# Reading a nanobody interface on a WGR domain

The target is a WGR domain-containing protein from Cyanobacteriota, with residues numbered along the chain shown: MTSYTISQNSSQLYKNYLIVTRFARAWWWATVIDPSGIELTQGIFCHAEGQSSPREAIERAQRDIDTFDRHQGFYSSGH

The starting nanobody, numbered the same way: DVQLQASGGGSVQAGGSLRLSCVASQNISSFLYMGWYRQVPGSQRERVALIGETASLHAGSVEGRFTISRDNAKNSIYLQMNNLKPEDSAVYYCRATSDDEYWGQGTQVTVSS

In silico complex, binder last:
């Protein structure tokens, strides 16, 4: 097996969120855009460590979205 | 420097269709994502549709009526607008995002009842 071509800018729709991957700072990262088109860059979506593949970055973003959706009512009302 | 040229606006009766085009001065595969926004006078720009390499997202108010698409070979994205309503009247702007964001000049869409 000679090598795999790593996708540079892949994207996926997950639960009406847009997930876009990017290779930056030697790692893979995901940008998560909510159903209203707002980039989610704070809280659980803010990560100090990148991922070794676009697939792993997407999977982390999906878990973040799942957690965010489960607590969305709590976060929107409890400041 | 990145330039975005939007076109395809015009006047149409309610129920009609329009197709907007946005041509970039560079390879659009280098952007994280691109999109269409719209603005009526006195309001903030609102997001209409966003597109990455393989997936897209539409605002709820246009879902099922508008479709964003891309053609990397032409360095372009498009917005197919069907079943237009008077509330869709606005200036439509193309945007591209990478390390920086870039905006095209707007194209006017006017929908009469």
């Amino acid at each position: 097996m000679t090598s795999y071509t790593i996708s540079q800018n892949s994207s996926q729709l997950y639960k009406n969120y847009l997930i876009v991957t990017r290779f930056a700072r030697a790692w893979w990262w995901a940008t998560v855009i909510d159903p209203s088109g707002i980039e989610l860059t704070q809280g659980i979506f803010c990560h100090a460590e990148g991922q070794s593949s676009p697939r792993e970055a997407i999977e982390r973003a999906q878990r973040d979205i799942d957690t965010f959706d489960r607590h969305q009512g709590f976060y929107s009302s409890g400041h | 420097d990145v330039q975005l040229q939007a076109s395809g606006g015009g006047s149409v009766q309610a129920g009609g269709s329009l197709r907007l085009s946005c041509v970039a001065s560079q390879n659009i595969s280098s952007f994280l994502y691109m999109g269409w926004y719209r603005q009526v006078p006195g309001s903030q720009r609102e997001r209409v549709a966003l597109i990455g390499e393989t997936a897209s997202l539409h605002a709820g108010s246009v879902e099922g009526r508008f479709t964003i698409s891309r053609d990397n070979a032409k360095n372009s994205i498009y917005l197919q607008m069907n079943n237009l309503k008077p509330e869709d009247s606005a200036v439509y702007y193309c945007r591209a995002t990478s390390d920086d964001e870039y905006w095209g000049q707007g194209t006017q869409v006017t929908v009469s009842s």

Every structure and every outcome described here comes from computation; nothing has been measured in the laboratory.

## The CDR loops

Problem: What happens when two neighbours in CDR2 change together, A55L adding bulk and S56G removing a side chain?

Solution: The variant underperforms the parent in silico, so the starting design stays the parent. Neither complex is placed with enough confidence to read contacts, so the structures do not explain the result. In general terms, leucine is larger and greasier than alanine, while glycine makes the backbone more flexible.

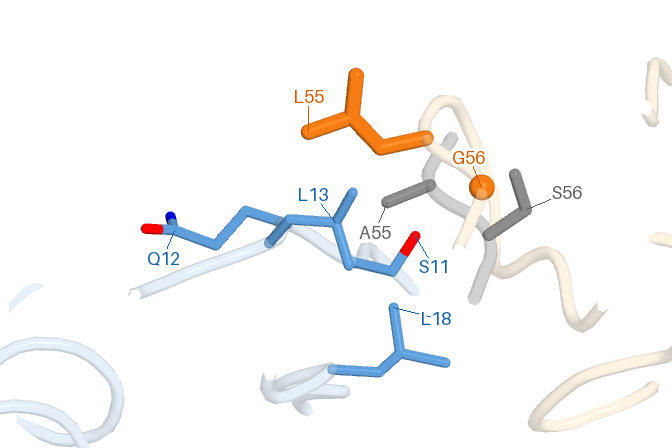
Close-up of A55L and S56G, with the old side chains gray, the new ones orange and target residues S11, Q12, L13 and L18 blue. Dashes in these pictures mark polar contacts in a single prediction; the text counts only contacts that most of the models share.

Problem: Can CDR1 and CDR2 be altered together, with S29H and Y33H in the first loop and E53V and T54D in the second?

Solution: This combination is predicted to destabilize the complex, and the parent is kept. The swaps bring in two histidines, remove one acid and create another beside it. With no dependable pose on either side, none of the four can be singled out.

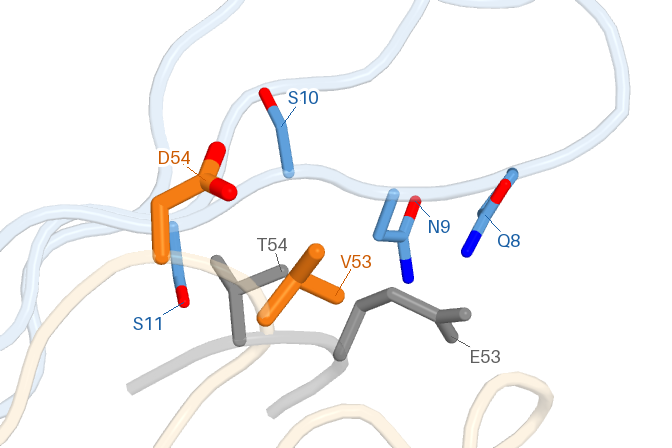
Close-up of E53V and T54D near target residues Q8, N9, S10 and S11.

Problem: How does the parent respond to Y33F in CDR1, E53D and L57F in CDR2, and D99Q in CDR3?

Solution: It fares worse in silico with these swaps, which are not carried forward. Y33F removes a hydroxyl, E53D shortens an acid, L57F introduces an aromatic ring and D99Q removes a negative charge. The binding arrangement remains uncertain, so which change matters is unknown.

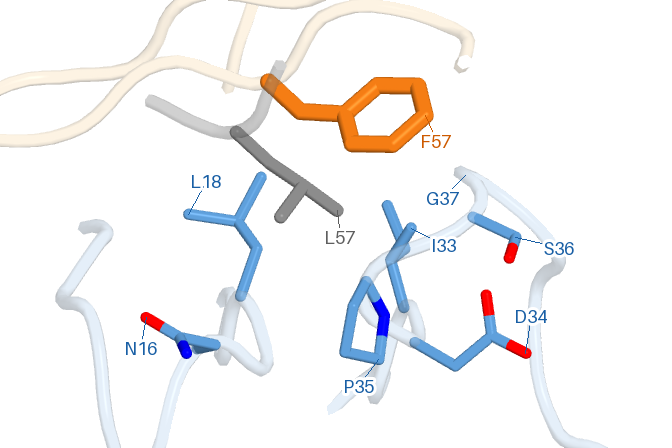
Close-up of L57F near target residues N16, L18, I33, D34, P35, S36 and G37.

Problem: Is a more polar pairing, L32N in CDR1 with D99Q in CDR3, any more favorable?

Solution: No; the variant underperforms, and the starting design remains the parent. One swap replaces a greasy side chain with a polar one, and the other neutralizes an acid. Again, no reliable contacts are available to explain the drop.

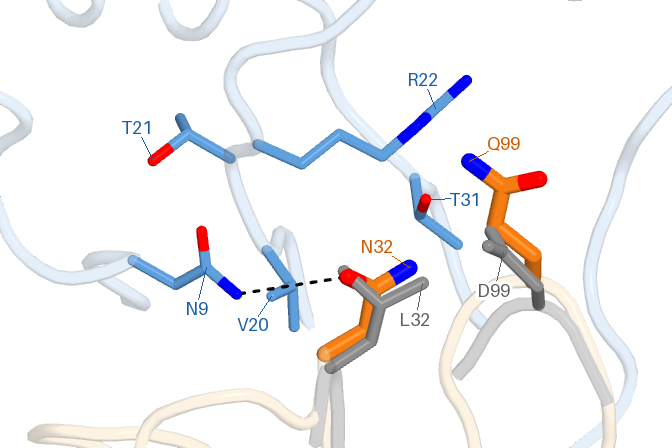
Close-up of L32N and D99Q near target residues N9, V20, T21, R22 and T31.

## CDR2 and CDR3

Problem: What do two modest swaps in CDR2, S56A and L57M, do to the parent?

Solution: They are predicted to stabilize the complex by a large margin, and both are carried forward. A readable pose now appears: the binder's M57 packs against the target's Y17, L18 and P35, while A56 lightly contacts L13 and L18. Methionine's long, flexible, nonpolar side chain plausibly suits this greasy surface, though the two swaps were not separated.

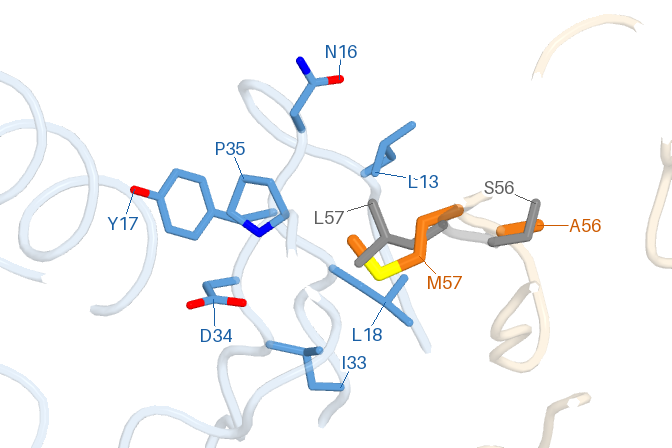
Close-up of L57M and S56A near target residues L13, N16, Y17, L18, I33, D34 and P35.

Problem: Does the new parent gain from T54D in CDR2 combined with D99G in CDR3?

Solution: The variant performs about level with the parent, which is retained. The binder's T54 hydrogen-bonds to the target's S11 through both its backbone and its side chain; D54 keeps the backbone bond and a side-chain bond to S11's backbone. D99 had formed a salt bridge with the target's R22, which glycine cannot make. Perhaps that loss is offset elsewhere, but the contacts do not show how.

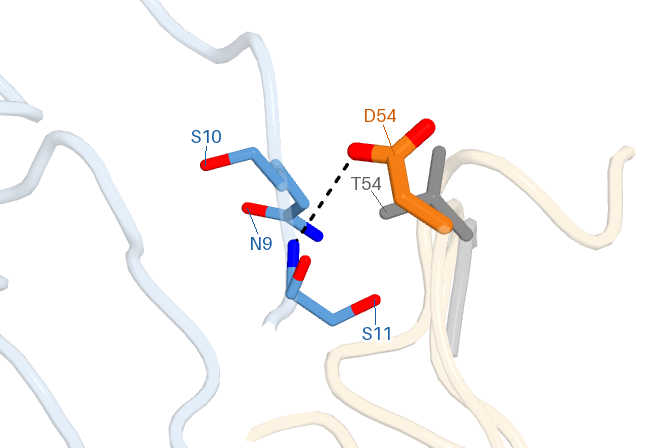
Close-up of T54D near target residues N9, S10 and S11.

## CDR1 and its CDR2 neighbours

Problem: How much change can the center of the binder absorb when L32F and Y33S in CDR1 meet L50I and G52E in CDR2?

Solution: The variant falls far below the parent in silico and is dropped. In the parent, L32 packs on the target's V20, R22 and T31; Y33 packs on V20, I33 and E39 and hydrogen-bonds to E39. L50 and G52 make lighter contacts around L18. The variant has no trustworthy pose. Serine is too small to replace tyrosine's packing, which may contribute to the loss.

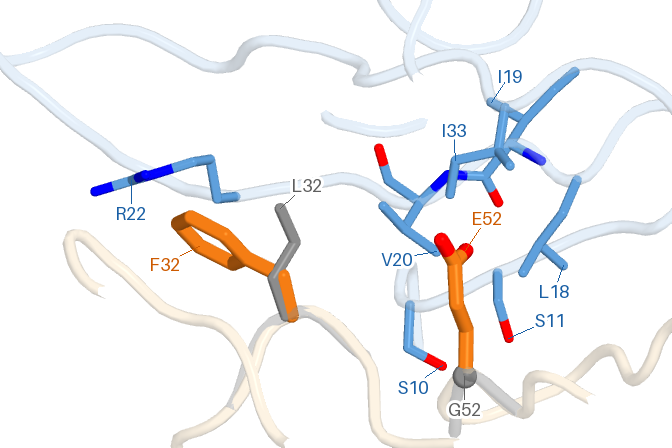
Close-up of L32F and G52E, with the variant laid onto the parent's pose, near target residues S10, S11, L18, I19, V20, R22 and I33.

Problem: Would tyrosines serve at two packing positions, through L32Y in CDR1 and M57Y in CDR2?

Solution: The pair is predicted to destabilize the complex strongly, and the parent stands. L32 had covered the target's V20, R22 and T31, and M57 had covered Y17, L18 and P35; neither set of contacts can be confirmed in the variant. Rigid, bulky rings may fit poorly where flexible side chains sat, but the pair does not reveal which swap costs more.

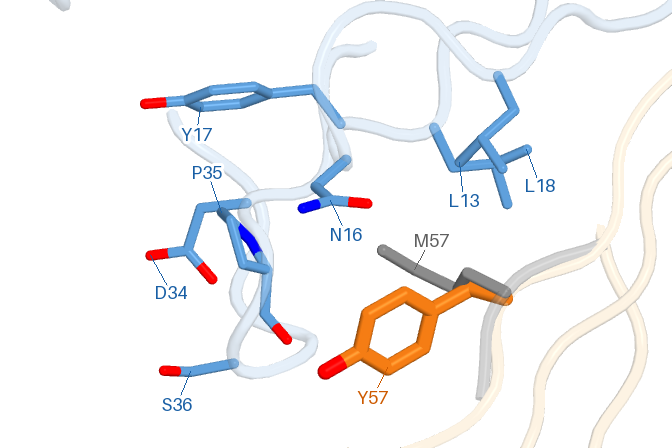
Close-up of M57Y, with the variant laid onto the parent's pose, near target residues L13, N16, Y17, L18, D34, P35 and S36.

Problem: What if L32M keeps CDR1 nonpolar while E53Y adds an aromatic ring to CDR2?

Solution: The variant underperforms, leaving the parent in place. M32 keeps packing on the target's R22 but loses V20 and T31. Y53 adds N9 to the existing packing on S10 and preserves the backbone hydrogen bond to S11. Elsewhere, R47 gains a hydrogen bond to S36's backbone, while Y33 loses V20 and M57 loses Y17. The reduced nonpolar packing may outweigh the gains.

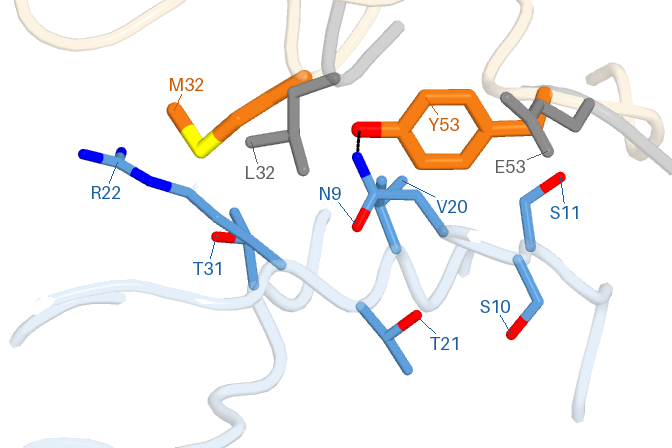
Close-up of E53Y and L32M near target residues N9, S10, S11, V20, T21, R22 and T31.

Problem: Can the parent accept Y33H in CDR1 alongside a charge reversal, E53K, in CDR2?

Solution: It is predicted to lose a great deal of stability, and neither swap is kept. Y33 had packed on the target's V20, I33 and E39 and hydrogen-bonded to E39; E53 had packed on S10 and used its backbone to bond S11. No confident arrangement survives. Histidine's smaller, more polar ring may be a weaker match for Y33's nonpolar contacts, although E53K could also be responsible.

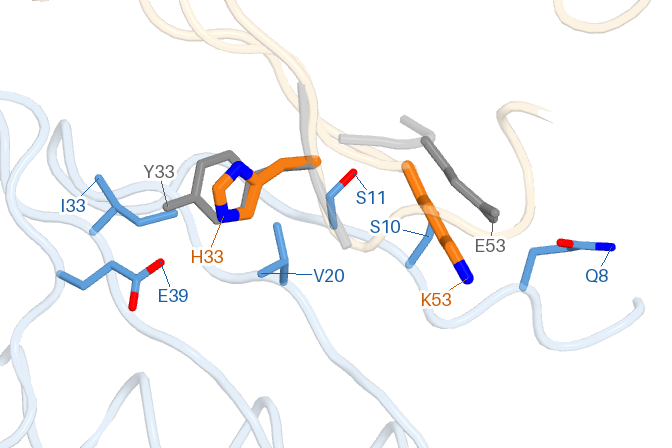
Close-up of E53K and Y33H, with the variant laid onto the parent's pose, near target residues Q8, S10, S11, V20, I33 and E39.

## The S11 and R22 contacts

Problem: What follows when T54D in CDR2 is paired with a second new acid, S98D in CDR3?

Solution: The variant outperforms the parent in silico and becomes the new parent. D54 retains the backbone hydrogen bond to the target's S11 and a side-chain bond to S11's backbone, giving up T54's additional side-chain bond to S11. Residue 98 only grazes the target's R22 before and after. A negative charge near that arginine may help, but the swaps were made together.

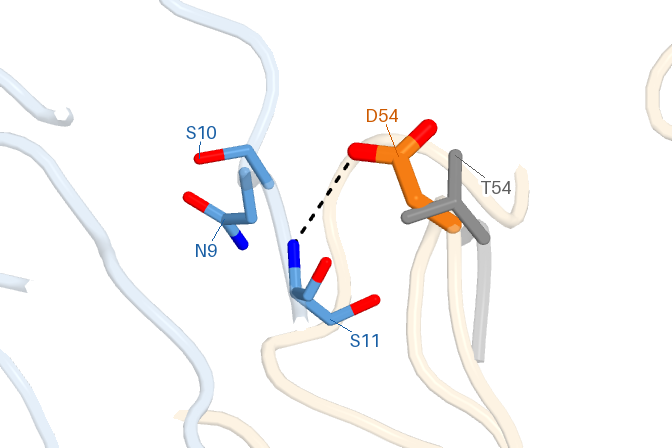
Close-up of T54D near target residues N9, S10 and S11.

Problem: Does CDR2 work better with E53P and M57L?

Solution: This variant is predicted to destabilize the complex, so the parent is unchanged. P53 packs on the target's N9 and S10 but loses E53's backbone hydrogen bond to S11. L57 keeps L18, loses Y17 and gains L13, N16 and P35; D54 also gains packing on S10. Meanwhile Y33 loses V20 and L50 loses I33. Proline's constrained backbone may suit position 53 poorly, since extra packing does not rescue the variant.

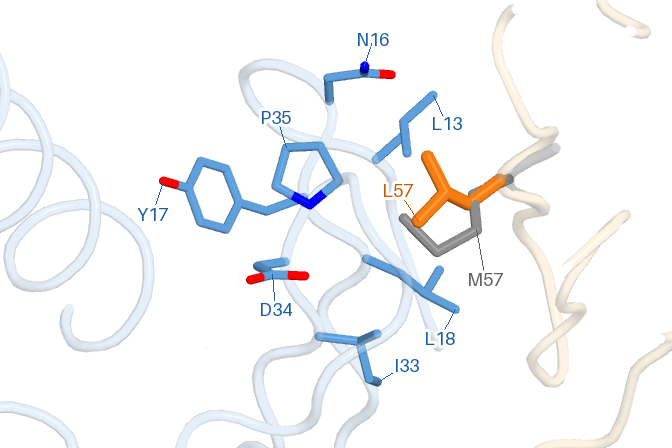
Close-up of M57L near target residues L13, N16, Y17, L18, I33, D34 and P35.

Problem: How do S30I and L32Q in CDR1, H58Y in CDR2 and D99G in CDR3 behave as a set?

Solution: Together they outperform the parent, and all four are carried forward. Q32 still packs on the target's V20 and R22, exchanges T31 packing for a hydrogen bond, and adds T21. I30 grazes N9, while Y58 has no lasting target contact. G99 gives up the salt bridge to R22, but the binder's R95 gains one with E39. L50 gains L18 as M57 loses Y17. Glutamine's mix of reach and polarity may suit this mixed surface, though its share of the gain is unknown.

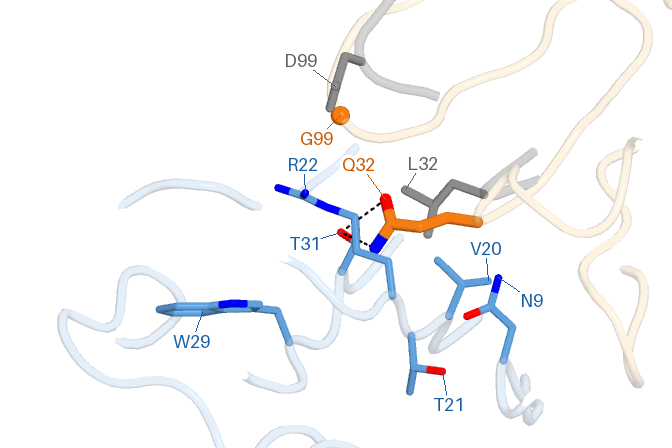
Close-up of L32Q and D99G near target residues N9, V20, T21, R22, W29 and T31.

## Polar anchors and charged partners

Problem: Can the updated parent take S29N in CDR1 with G52F, D54L and M57Y in CDR2?

Solution: The variant does far worse in silico and is set aside. In the parent, S29 grazes the target's N9, G52 grazes S11, M57 packs on L18, and D54 bonds S11 through its backbone and side chain. None of these contacts can be confirmed afterwards. Leucine cannot form D54's side-chain hydrogen bond, one possible cost among four changes.

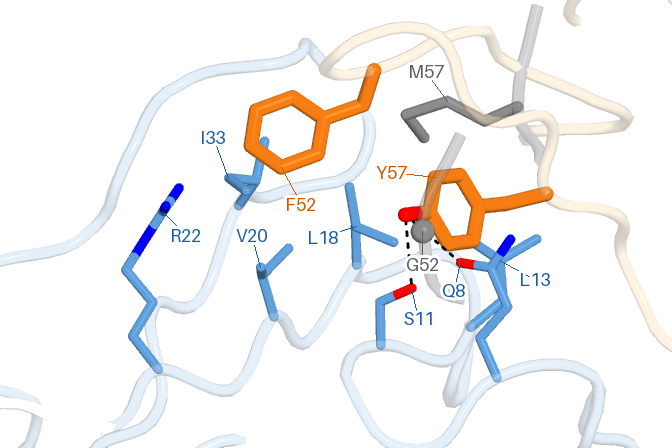
Close-up of M57Y and G52F near target residues Q8, S11, L13, L18, V20, R22 and I33.

Problem: What is the combined effect of Y33S in CDR1, D54Y in CDR2, and T97D and G99K in CDR3?

Solution: A large destabilization is predicted, and the parent remains. The starting contacts include Y33's packing on the target's V20, I33 and E39, its hydrogen bond to E39, and D54's bonds to S11. T97 has no steady partner, and G99 grazes R22. The variant's pose is unreliable. Lysine near R22 could introduce repulsion between like charges, but the other swaps may matter as much.

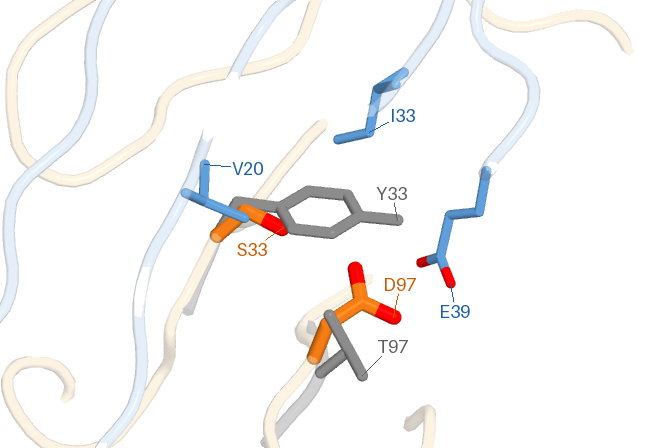
Close-up of Y33S and T97D, with the variant laid onto the parent's pose, near target residues V20, I33 and E39.

Problem: Do S29N in CDR1 and E53Q in CDR2 improve the contacts around N9 and S11?

Solution: They leave predicted performance essentially unchanged, and the parent is kept. N29 still grazes the target's N9. Q53 retains the backbone hydrogen bond to S11 and adds packing on N9 and S10, but D54 loses its side-chain bond to S11's backbone. That exchange may explain the near-even result.

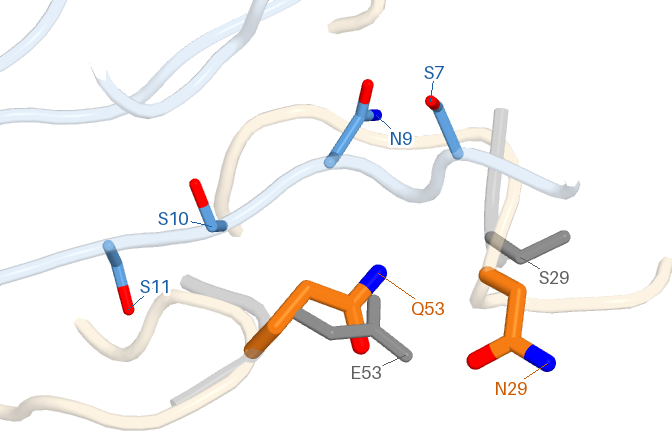
Close-up of E53Q and S29N near target residues S7, N9, S10 and S11.

Problem: Can smaller or less charged side chains take over through D54S in CDR2 and R95H in CDR3?

Solution: The variant underperforms by a wide margin, so the parent is retained. S54 keeps its backbone bond to the target's S11 but loses the side-chain bond, and H95 loses R95's salt bridge with E39. E53 gains S10 and M57 gains P35, while R47 loses S36 and L50 loses L18. Losing two polar anchors together may account for the drop, without showing which matters more.

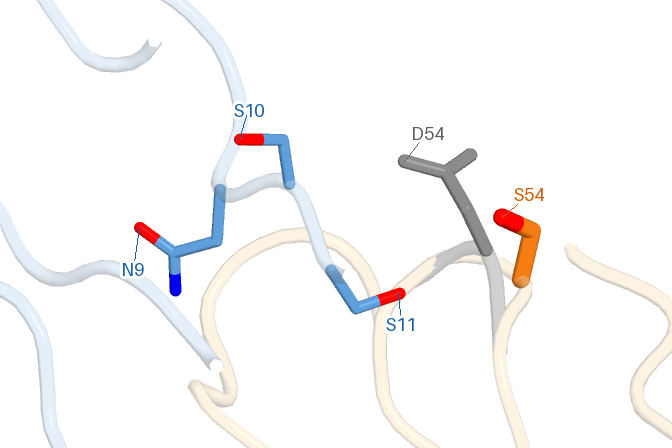
Close-up of D54S near target residues N9, S10 and S11.

The last parent is the overall best, predicted to be far better than the start, with a moderately confident interface: DVQLQASGGGSVQAGGSLRLSCVASQNISIFQYMGWYRQVPGSQRERVALIGEDAAMYAGSVEGRFTISRDNAKNSIYLQMNNLKPEDSAVYYCRATDGDEYWGQGTQVTVSS

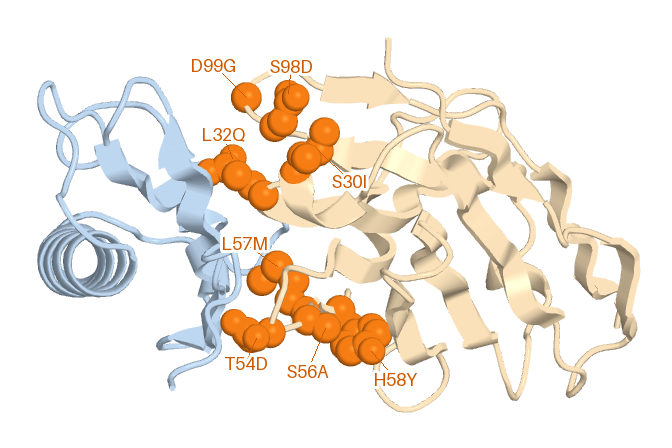
The whole final complex, with the target pale blue, the binder pale orange and the side chains that differ from the start shown as orange spheres.

## What this target wants from a binder

The predictions favor a nonpolar CDR2 surface facing the target's L18. M57 fits best among the residues tried, while leucine, phenylalanine and tyrosine appear only in weaker designs. L50 adds nonpolar contact, and small residues at 52, 55 and 56 are the safer choice.

Near the target's S11, position 54 favors a side chain that can hydrogen-bond: aspartate or threonine, with serine doubtful. Position 53 contributes a backbone bond; glutamate and glutamine perform similarly, while proline loses that bond in a weaker variant.

In CDR1, Y33 reaches the target's V20, I33 and E39, and every variant replacing it does worse. At position 32, glutamine combines packing with a hydrogen bond to T31; asparagine, methionine, phenylalanine and tyrosine all belong to weaker designs.

In CDR3, R95 offers a charge partner for the target's E39. Near R22, aspartate or glycine at position 99 is compatible with good designs, whereas lysine is best avoided. Because the swaps came in groups, these are preferences to test, not proven rules.